# Fitting a helical minibinder to a Bacteroidota dTTP/UTP pyrophosphatase

This site on the Bacteroidota dTTP/UTP pyrophosphatase sets nonpolar side chains among charged residues and exposed loop backbone. A binder has to cover the oily parts while leaving the polar groups with partners or with access to water. Every structure and outcome described here is computed, and none is a laboratory measurement.

Target sequence: MKEYPYKVILGSKSPRRQQLLKELGFQFETLNLDIDESFEKRTIREEIPIHLAEKKSDAFGEVPENTVLLTSDTIVWVNGEAMNKPEGREQAIAMLENLSGRMHEVITAVCLRTSSGKKTFHVVTDVHFKKLKRDEIEYYVDTFEPYDKAGAYGIQEWIGYIGIEKINGSFYNVMGLPLMELYQQLWALAKKGQPDVEYSN

The starting design is an 82-residue minibinder: GDDDEEELEAEVEAEKEEVQRDYDNFEEELKKNGGKSPETQRLMKSIERALKKIENGKYKSRSELQLKVEILNVLIEFALSQ

Modelled complex:
């Protein structure tokens, strides 16, 4: 891959997002943009992760020249509600019981911000779970401890092997970053004109 | 309570001192590298602003301070990698 002209900051400490961005071929620094992830109850679907990705971006403050700040947020959307990260074992089990035997949407928004502006986009993937048995749910939660994941699951983990019947959309979006669209947007940003108009000194 | 506020103030002061030591080490690293590139000079403006925000800030939690310190450290990493 051609050398990317921007310094990249990933505004996430998620191991999944770090791995995905690294495997996409980028070098980057990380930081945790810890923010209040509350949102208005009238907020729906993509509006939620779009708002949160932009709120995380704003928390960084001023972005240096020749730097892109990448922030993102992922939700599981089911039955007209967002499903966030579980607070513990019992909530994780309840989330998986709620996802069992039905389709849900995984929605990720990504905000790319430079010193000259920002762009936010989102990607939706449909995910279909089989009817999960209670003992399968308990085994997964106790073994994999999916407390850092929206909807209490990782598609790349055991529960994805045995429990996901079908997806429509990007697999990597479910893991935490919509890599195909992200790759295109990062290179579009580089091609659109670098903010540095000076030649090397 | 009062003990919690006193503990927070002590922790904030200790972190500010550590930040100053890290900045001093960063300046020493720059001297070893024989000066500043144009990119490093632009970054120095951002670094100095970030440091000033930390020095002058009042914090209601450690996480507020820690975010500003992490931002400073990222900028320092970028400057040293030039």
């Amino acid at each position: 891959m051609k050398e990317y002209p921007y310094k990249v900051i990933l505004g996430s400490k998620s191991p999944r997002r770090q791995q995905l961005l690294k495997e996409l071929g980028f070098q980057f620094e990380t930081l945790n943009l810890d923010i209040d992830e509350s949102f208005e109850k009238r907020t729906i679907r993509e509006e939620i992760p779009i708002h949160l990705a932009e709120k995380k971006s704003d928390a960084f403050g001023e972005v240096p020249e020749n730097t892109v700040l990448l922030t993102s947020d992922t939700i599981v959307w089911v039955n007209g509600e967002a499903m966030n990260k579980p607070e513990g074992r019992e909530q994780a089990i309840a989330m998986l019981e709620n996802l069992s035997g039905r389709m849900h949407e995984v929605i990720t928004a990504v905000c790319l911000r430079t010193s000259s502006g920002k762009k936010t986009f989102h990607v939706v993937t449909d995910v279909h779970f089989k009817k999960l048995k209670r003992d399968e749910i308990e085994y997964y939660v106790d073994t994999f401890e999916p407390y850092d994941k929206a909807g209490a699951y990782g598609i790349q983990e055991w529960i994805g092997y045995i429990g996901i019947e079908k997806i429509n959309g990007s697999f990597y979006n479910v893991m935490g970053l919509p890599l195909m669209e992200l790759y295109q947007q990062l290179w579009a940003l580089a091609k659109k004109g670098q903010p540095d108009v000076e030649y090397s000194n | 309570g009062d003990d919690d506020e006193e503990e927070l103030e002590a922790e904030v002061e200790a972190e500010k001192e550590e930040v100053q030591r890290d900045y001093d080490n960063f300046e020493e690293e720059l001297k070893k590298n024989g000066g500043k590139s144009p990119e490093t000079q632009r970054l120095m403006k951002s670094i100095e602003r970030a440091l000033k925000k930390i020095e002058n800030g009042k914090y209601k939690s450690r996480s507020e301070l820690q975010l500003k310190v992490e931002i400073l450290n990222v900028l320092i990493e970028f400057a040293l990698s030039q």

Binder helix 3 lies across target strand residues K7, I9, E29 and L31, and also reaches N32 and L33 in a loop and F60 in a helix. Binder helix 2 meets the target loop that carries E62, P64 and E65. Each step makes one or more substitutions in the baseline, meaning the best design so far, and is judged against it.

## Helix 3 across the target's strands

In step 1, F78->Q leaves a much weaker predicted binder. The baseline's F78 rests against target K7, I9 and E29, where it can cover an isoleucine and the carbon stems of charged side chains. The variant cannot be placed reliably on the target, so its contacts are unknown. A polar amide is probably a poor cover for this surface, and F78 stays.

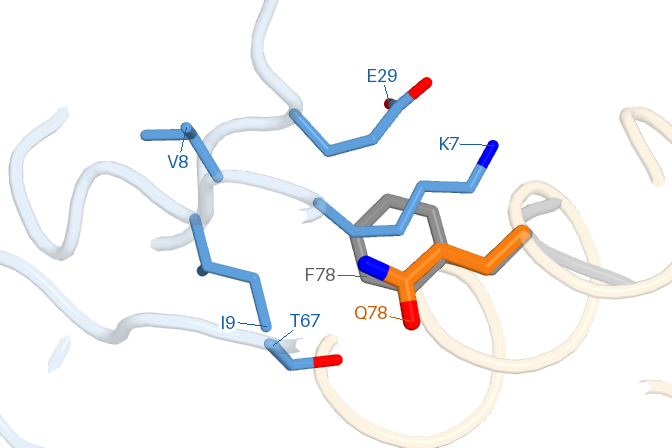
F78->Q laid onto the earlier pose near target K7, I9 and E29, with the old side chain gray, the new one orange and target residues blue. Throughout, dashed lines are the polar contacts of just the one model drawn; some don't hold up in repeat predictions, and the text doesn't count them.

In step 2, predicted binding after V74->M deteriorates sharply. Binder V74 sits one turn from F78, against target I9, E29 and L31, and with methionine there the model finds no dependable arrangement of the complex. Both side chains are nonpolar, which points to shape as the problem: the longer methionine may not fit the space that valine fills. The baseline is unchanged.

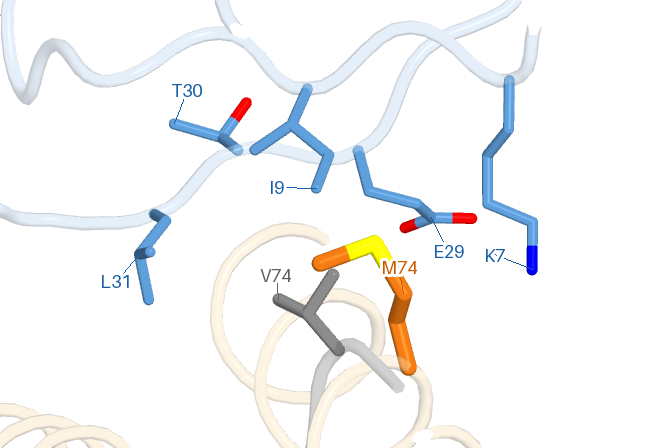
V74->M beside target I9, E29 and L31.

If the binder takes on R49->K + L67->F + Q82->A in step 3, its engagement with the target will likely be impaired. In the baseline, R49 on helix 2 forms a salt bridge with target E62, L67 on helix 3 contacts target L33, and the terminal Q82 only grazes target K7. The variant's position is uncertain. Lysine keeps the charge with less reach, and phenylalanine adds a rigid ring, but the loss cannot be assigned to any one substitution. None is kept.

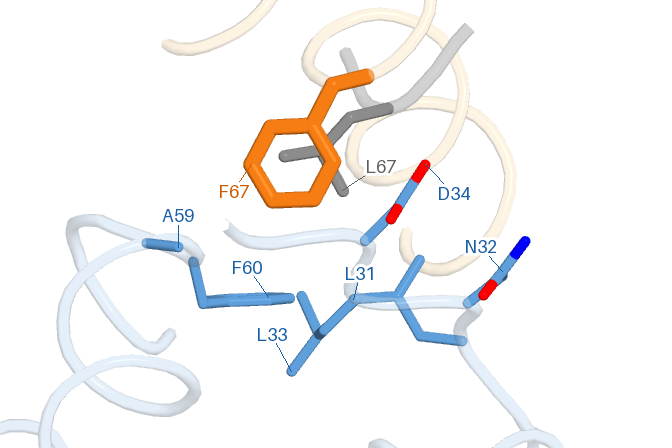
L67->F near target N32, L33, A59 and F60.

In step 4, E70->A + I71->F + L75->G leaves a far weaker binder in the prediction. Binder E70 hydrogen-bonds to the backbone of target N32, I71 leans on target F60, and L75 covers target P64. Together the substitutions remove a polar partner, enlarge a contact residue and put glycine, which tends to destabilize helices, in the middle of helix 3. Any of these could explain why no trustworthy complex emerges, and the set is dropped.

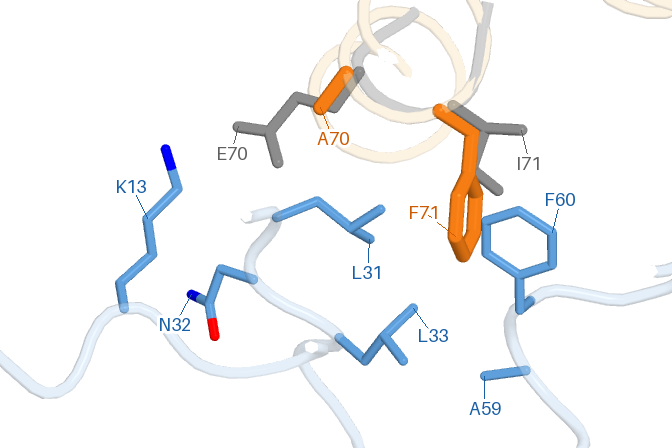
I71->F and E70->A laid onto the earlier pose near target L31, N32 and F60.

## The flanks and contact face of helix 3

In step 5, predicted binding after K68->Q improves. Neither lysine nor glutamine at this helix 3 position makes a lasting contact with the target, and the only change noted elsewhere is that binder L43 loses its contact with target P64. The contacts therefore do not explain the gain. Removing a positive charge might affect the binder's own helices, though that is conjecture. The Q68 design becomes the baseline.

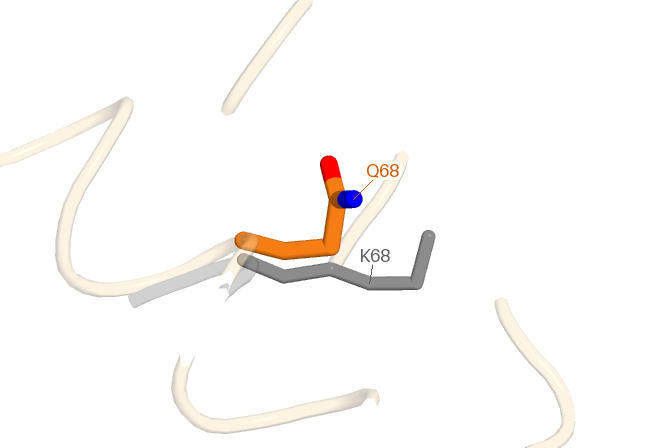
K68->Q, with no target residue close enough to be drawn.

If the binder takes on S63->R in step 6, its engagement will likely be preserved. S63, near the start of helix 3, has no steady partner on the target. The longer arginine reaches the backbone of target N32 and hydrogen-bonds to it, while binder E70 loses its own bond to that residue's backbone. Trading one bond for another may account for the even result, and the baseline keeps serine.

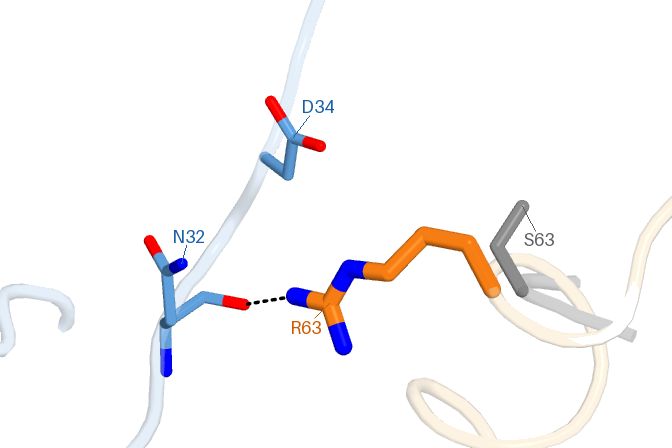
S63->R beside target N32 and D34.

In step 7, V74->A leaves a much weaker predicted binder. Alanine lacks the methyl branches that valine sets against target I9, E29 and L31, and the modelled complex becomes unreliable. With step 2, this brackets the position, since a smaller and a longer nonpolar residue both lose heavily. The likely requirement is a snug fit, so V74 remains.

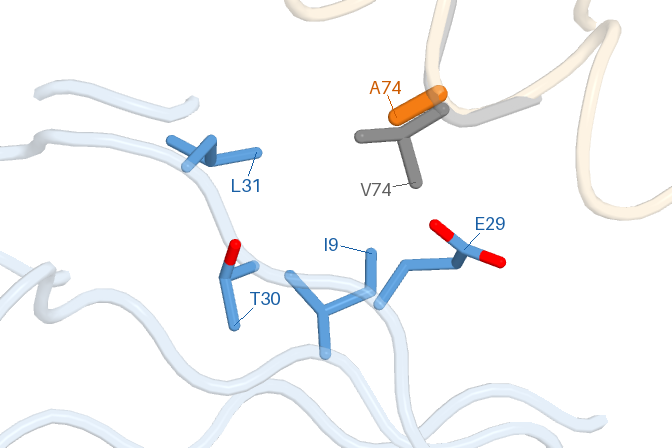
V74->A laid onto the earlier pose near target I9, E29 and L31.

In step 8, predicted binding after F78->M remains comparable. Methionine keeps the contacts with target K7 and I9 and touches T67 in place of E29. Elsewhere, binder R42, L43 and I71 gain contacts with target E65, P64 and L31 respectively, while binder S46 leaves target P64 and V74 leaves target E29. Set beside the glutamine result, this suggests that position 78 needs nonpolar bulk but can do without an aromatic ring. The substitution is not carried forward.

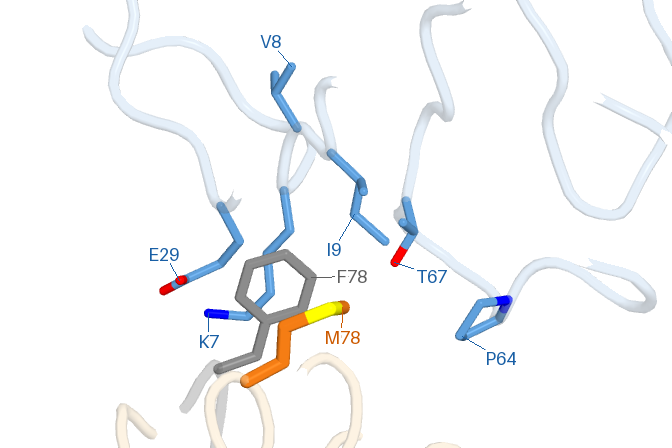
F78->M among target K7, I9, E29 and T67.

## Helix 2 and the loop around target P64

If the binder takes on S46->V in step 9, its engagement will likely be greatly enhanced. Serine on helix 2 touches target P64, whereas valine lies against both P64 and E62. Binder L43 also regains P64, and R42 settles against target E65. Replacing a hydroxyl with a branched hydrocarbon plausibly gives the proline ring and the glutamate's stem a better cover. The gain comes even though binder E70 loses its hydrogen bond to the target N32 backbone. V46 joins Q68 in the baseline.

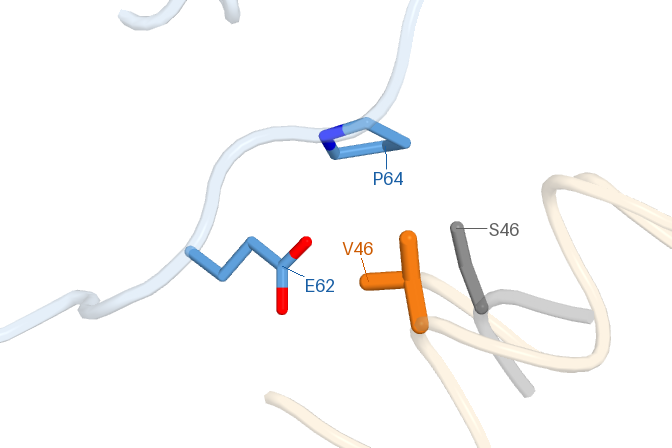
S46->V against target E62 and P64.

In step 10, E39->G + V46->I + L75->S leaves a far weaker predicted binder. All of these binder residues face the same target loop: E39 hydrogen-bonds to N66, V46 covers E62 and P64, and L75 meets P64 from helix 3. The variant has no credible docked position. As in step 4, a large loss accompanies the removal of L75, which hints that the leucine matters, but neither step isolates it. Whether isoleucine alone would suit position 46 also stays open, and the baseline holds.

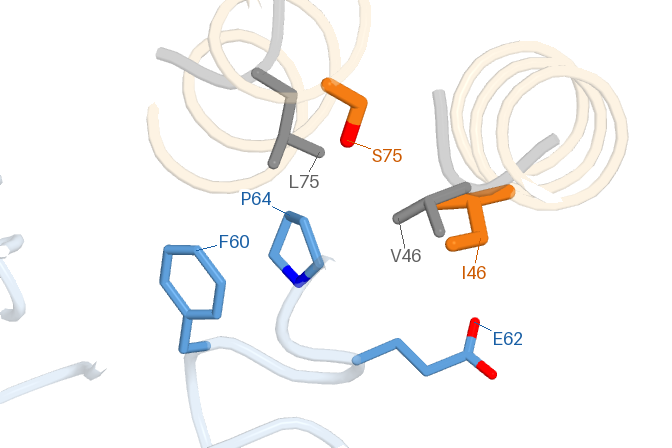
V46->I and L75->S near target F60, E62 and P64.

## The surface around target N32 and F60

In step 11, predicted binding after S63->R, now made in the V46 baseline, remains comparable. Where serine has no lasting contact, arginine only brushes target N32, without the hydrogen bond seen in step 6. In both backgrounds, then, this arginine alone offers no clear advantage, and it is again left out.

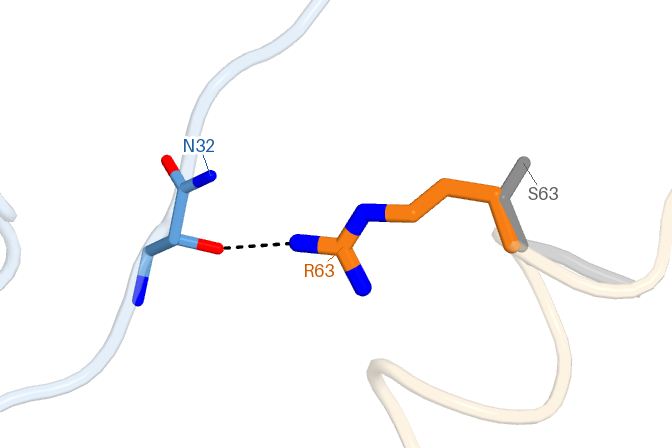
S63->R next to target N32.

If the binder takes on L67->Y in step 12, its engagement will likely be severely impaired. In this baseline, L67 makes only light contact with target N32, L33 and A59. Tyrosine presses against L33 and A59 and hydrogen-bonds to the A59 backbone, so the contacts look richer and do not explain the loss. The bulky ring may disturb how the rest of helix 3 sits, a reading compatible with the phenylalanine variant in step 3. L67 stays.

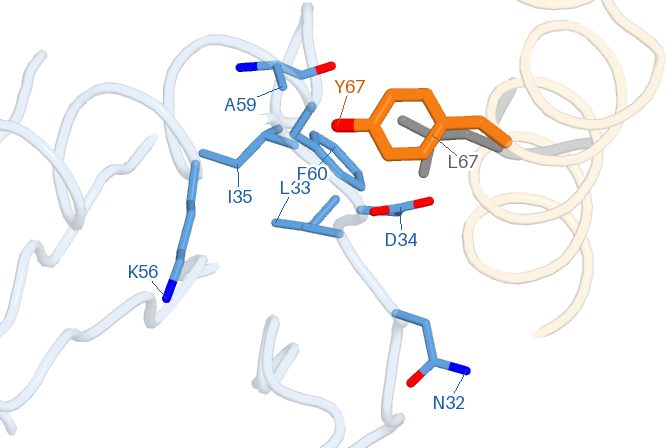
L67->Y near target L33, A59 and F60.

In step 13, E39->F + I71->S + S81->K leaves a much weaker binder by prediction. The substitutions take away the side chains behind binder E39's hydrogen bond to target N66, I71's contact with target F60, and S81's hydrogen bond to target K7. Serine would cover F60 poorly, and a new lysine near K7 could be repelled. These remain possibilities, because the variant cannot be placed with confidence and the changes come together. All are discarded.

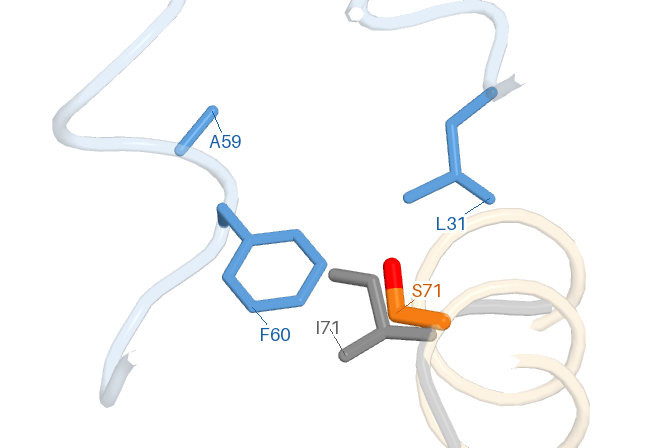
I71->S laid onto the earlier pose near target L31, A59 and F60.

In step 14, predicted binding after E70->N deteriorates steeply. Binder E70 here only skims target L31 and N32, and the shorter asparagine retains just the faint L31 contact. So small a change in contacts does not account for so large a loss. Glutamate's reach, its charge or its greater preference for helices could each contribute, and it is retained.

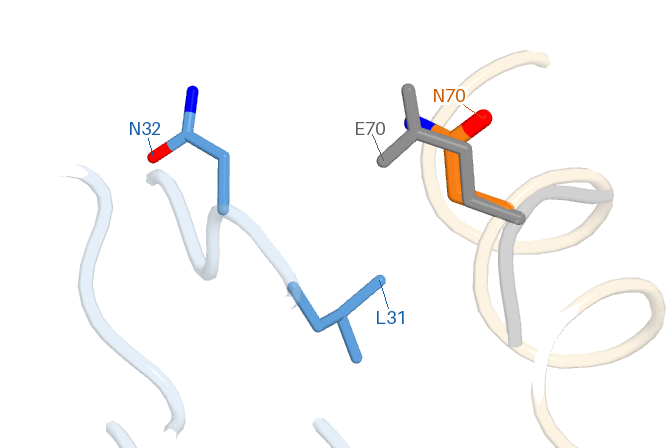
E70->N beside target L31 and N32.

## The length of helix 3, and helix 1

If the binder takes on S63->R + I71->V + F78->I in step 15, its engagement will likely be enhanced. Unlike serine, R63 hydrogen-bonds to the backbone of target N32 and D34 and lies against D34. V71 keeps the contact with target F60, and I78 keeps target K7 and I9 while giving up E29. Elsewhere, binder L67 closes on target A59, L75 reaches target F60, and E70 recovers its bond to the N32 backbone, though V74 loses touch with target E29.

The smaller residues at 71 and 78 may let helix 3 settle so that R63 and E70 can bond to the loop together. Arginine alone is neutral in earlier steps and the other substitutions are never tried singly, so the credit belongs to the combination. It becomes the baseline.

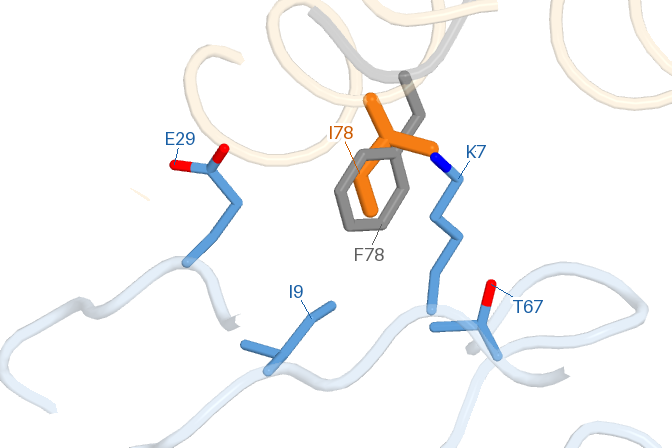
F78->I among target K7, I9, E29 and T67.

In step 16, D4->A leaves an equally good predicted binder. The position is on helix 1, and neither aspartate nor alanine has a persistent target contact, which fits the lack of effect. D4 is kept.

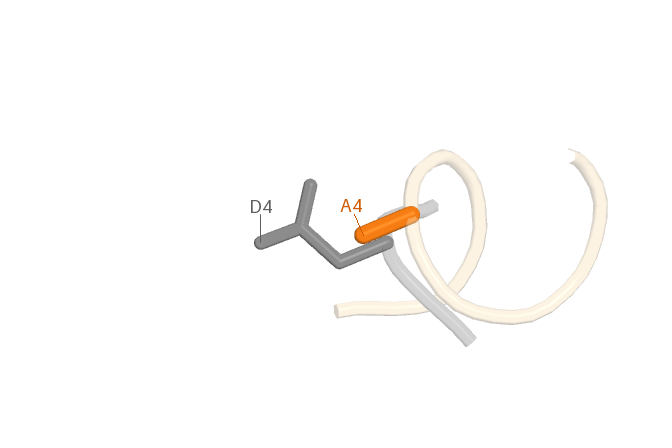
D4->A, with no target residue near enough to be drawn.

## What this target wants from a binder

The best design comes from step 15 and carries S46->V + S63->R + K68->Q + I71->V + F78->I. It is predicted to bind far better than the starting design, and its interface is modelled with confidence.

Final sequence: GDDDEEELEAEVEAEKEEVQRDYDNFEEELKKNGGKSPETQRLMKVIERALKKIENGKYKSRRELQLQVEVLNVLIEIALSQ

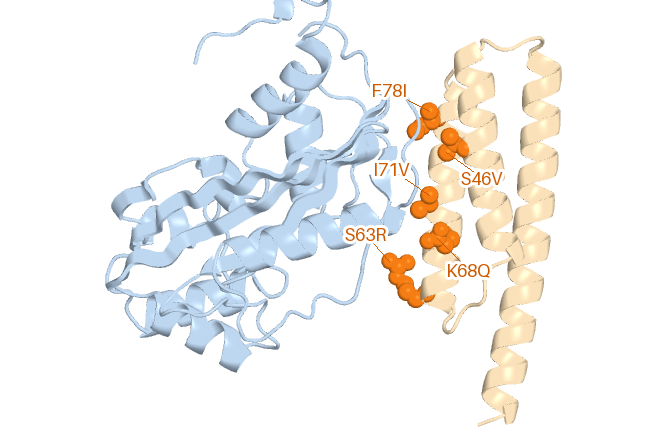
The final complex, with the target pale blue, the binder pale orange and the side chains that differ from the start shown as orange spheres.

The predictions favor a nonpolar face built from medium-sized side chains. Binder position 74 is best served by valine against target I9 and L31. Position 78 wants a hydrophobic residue over target K7 and I9, with phenylalanine, methionine and, in combination, isoleucine all serving. Valine at binder 46, against target E62 and P64, gives the largest predicted gain of any single substitution. Binder L43, L67, V71 and L75 complete the cover over target P64, L33, A59 and F60.

Around that face, the predictions favor glutamate over asparagine at binder 70 and glutamine over lysine at 68, with R63 reaching the target's N32 and D34 backbone as part of the step 15 combination. The favored design also keeps salt bridges from binder R42 and R49 to target E65 and E62, and hydrogen bonds from binder E39 and S81 to target N66 and K7, although none is tested alone. Binder E77 remains near the like-charged target E29, at an unknown cost.

The predictions argue against alanine or methionine at binder 74, glutamine at 78, tyrosine at 67, and sets of substitutions that strip the nonpolar side chain from 71 or 75, and they favor a close fit over simply adding contacts.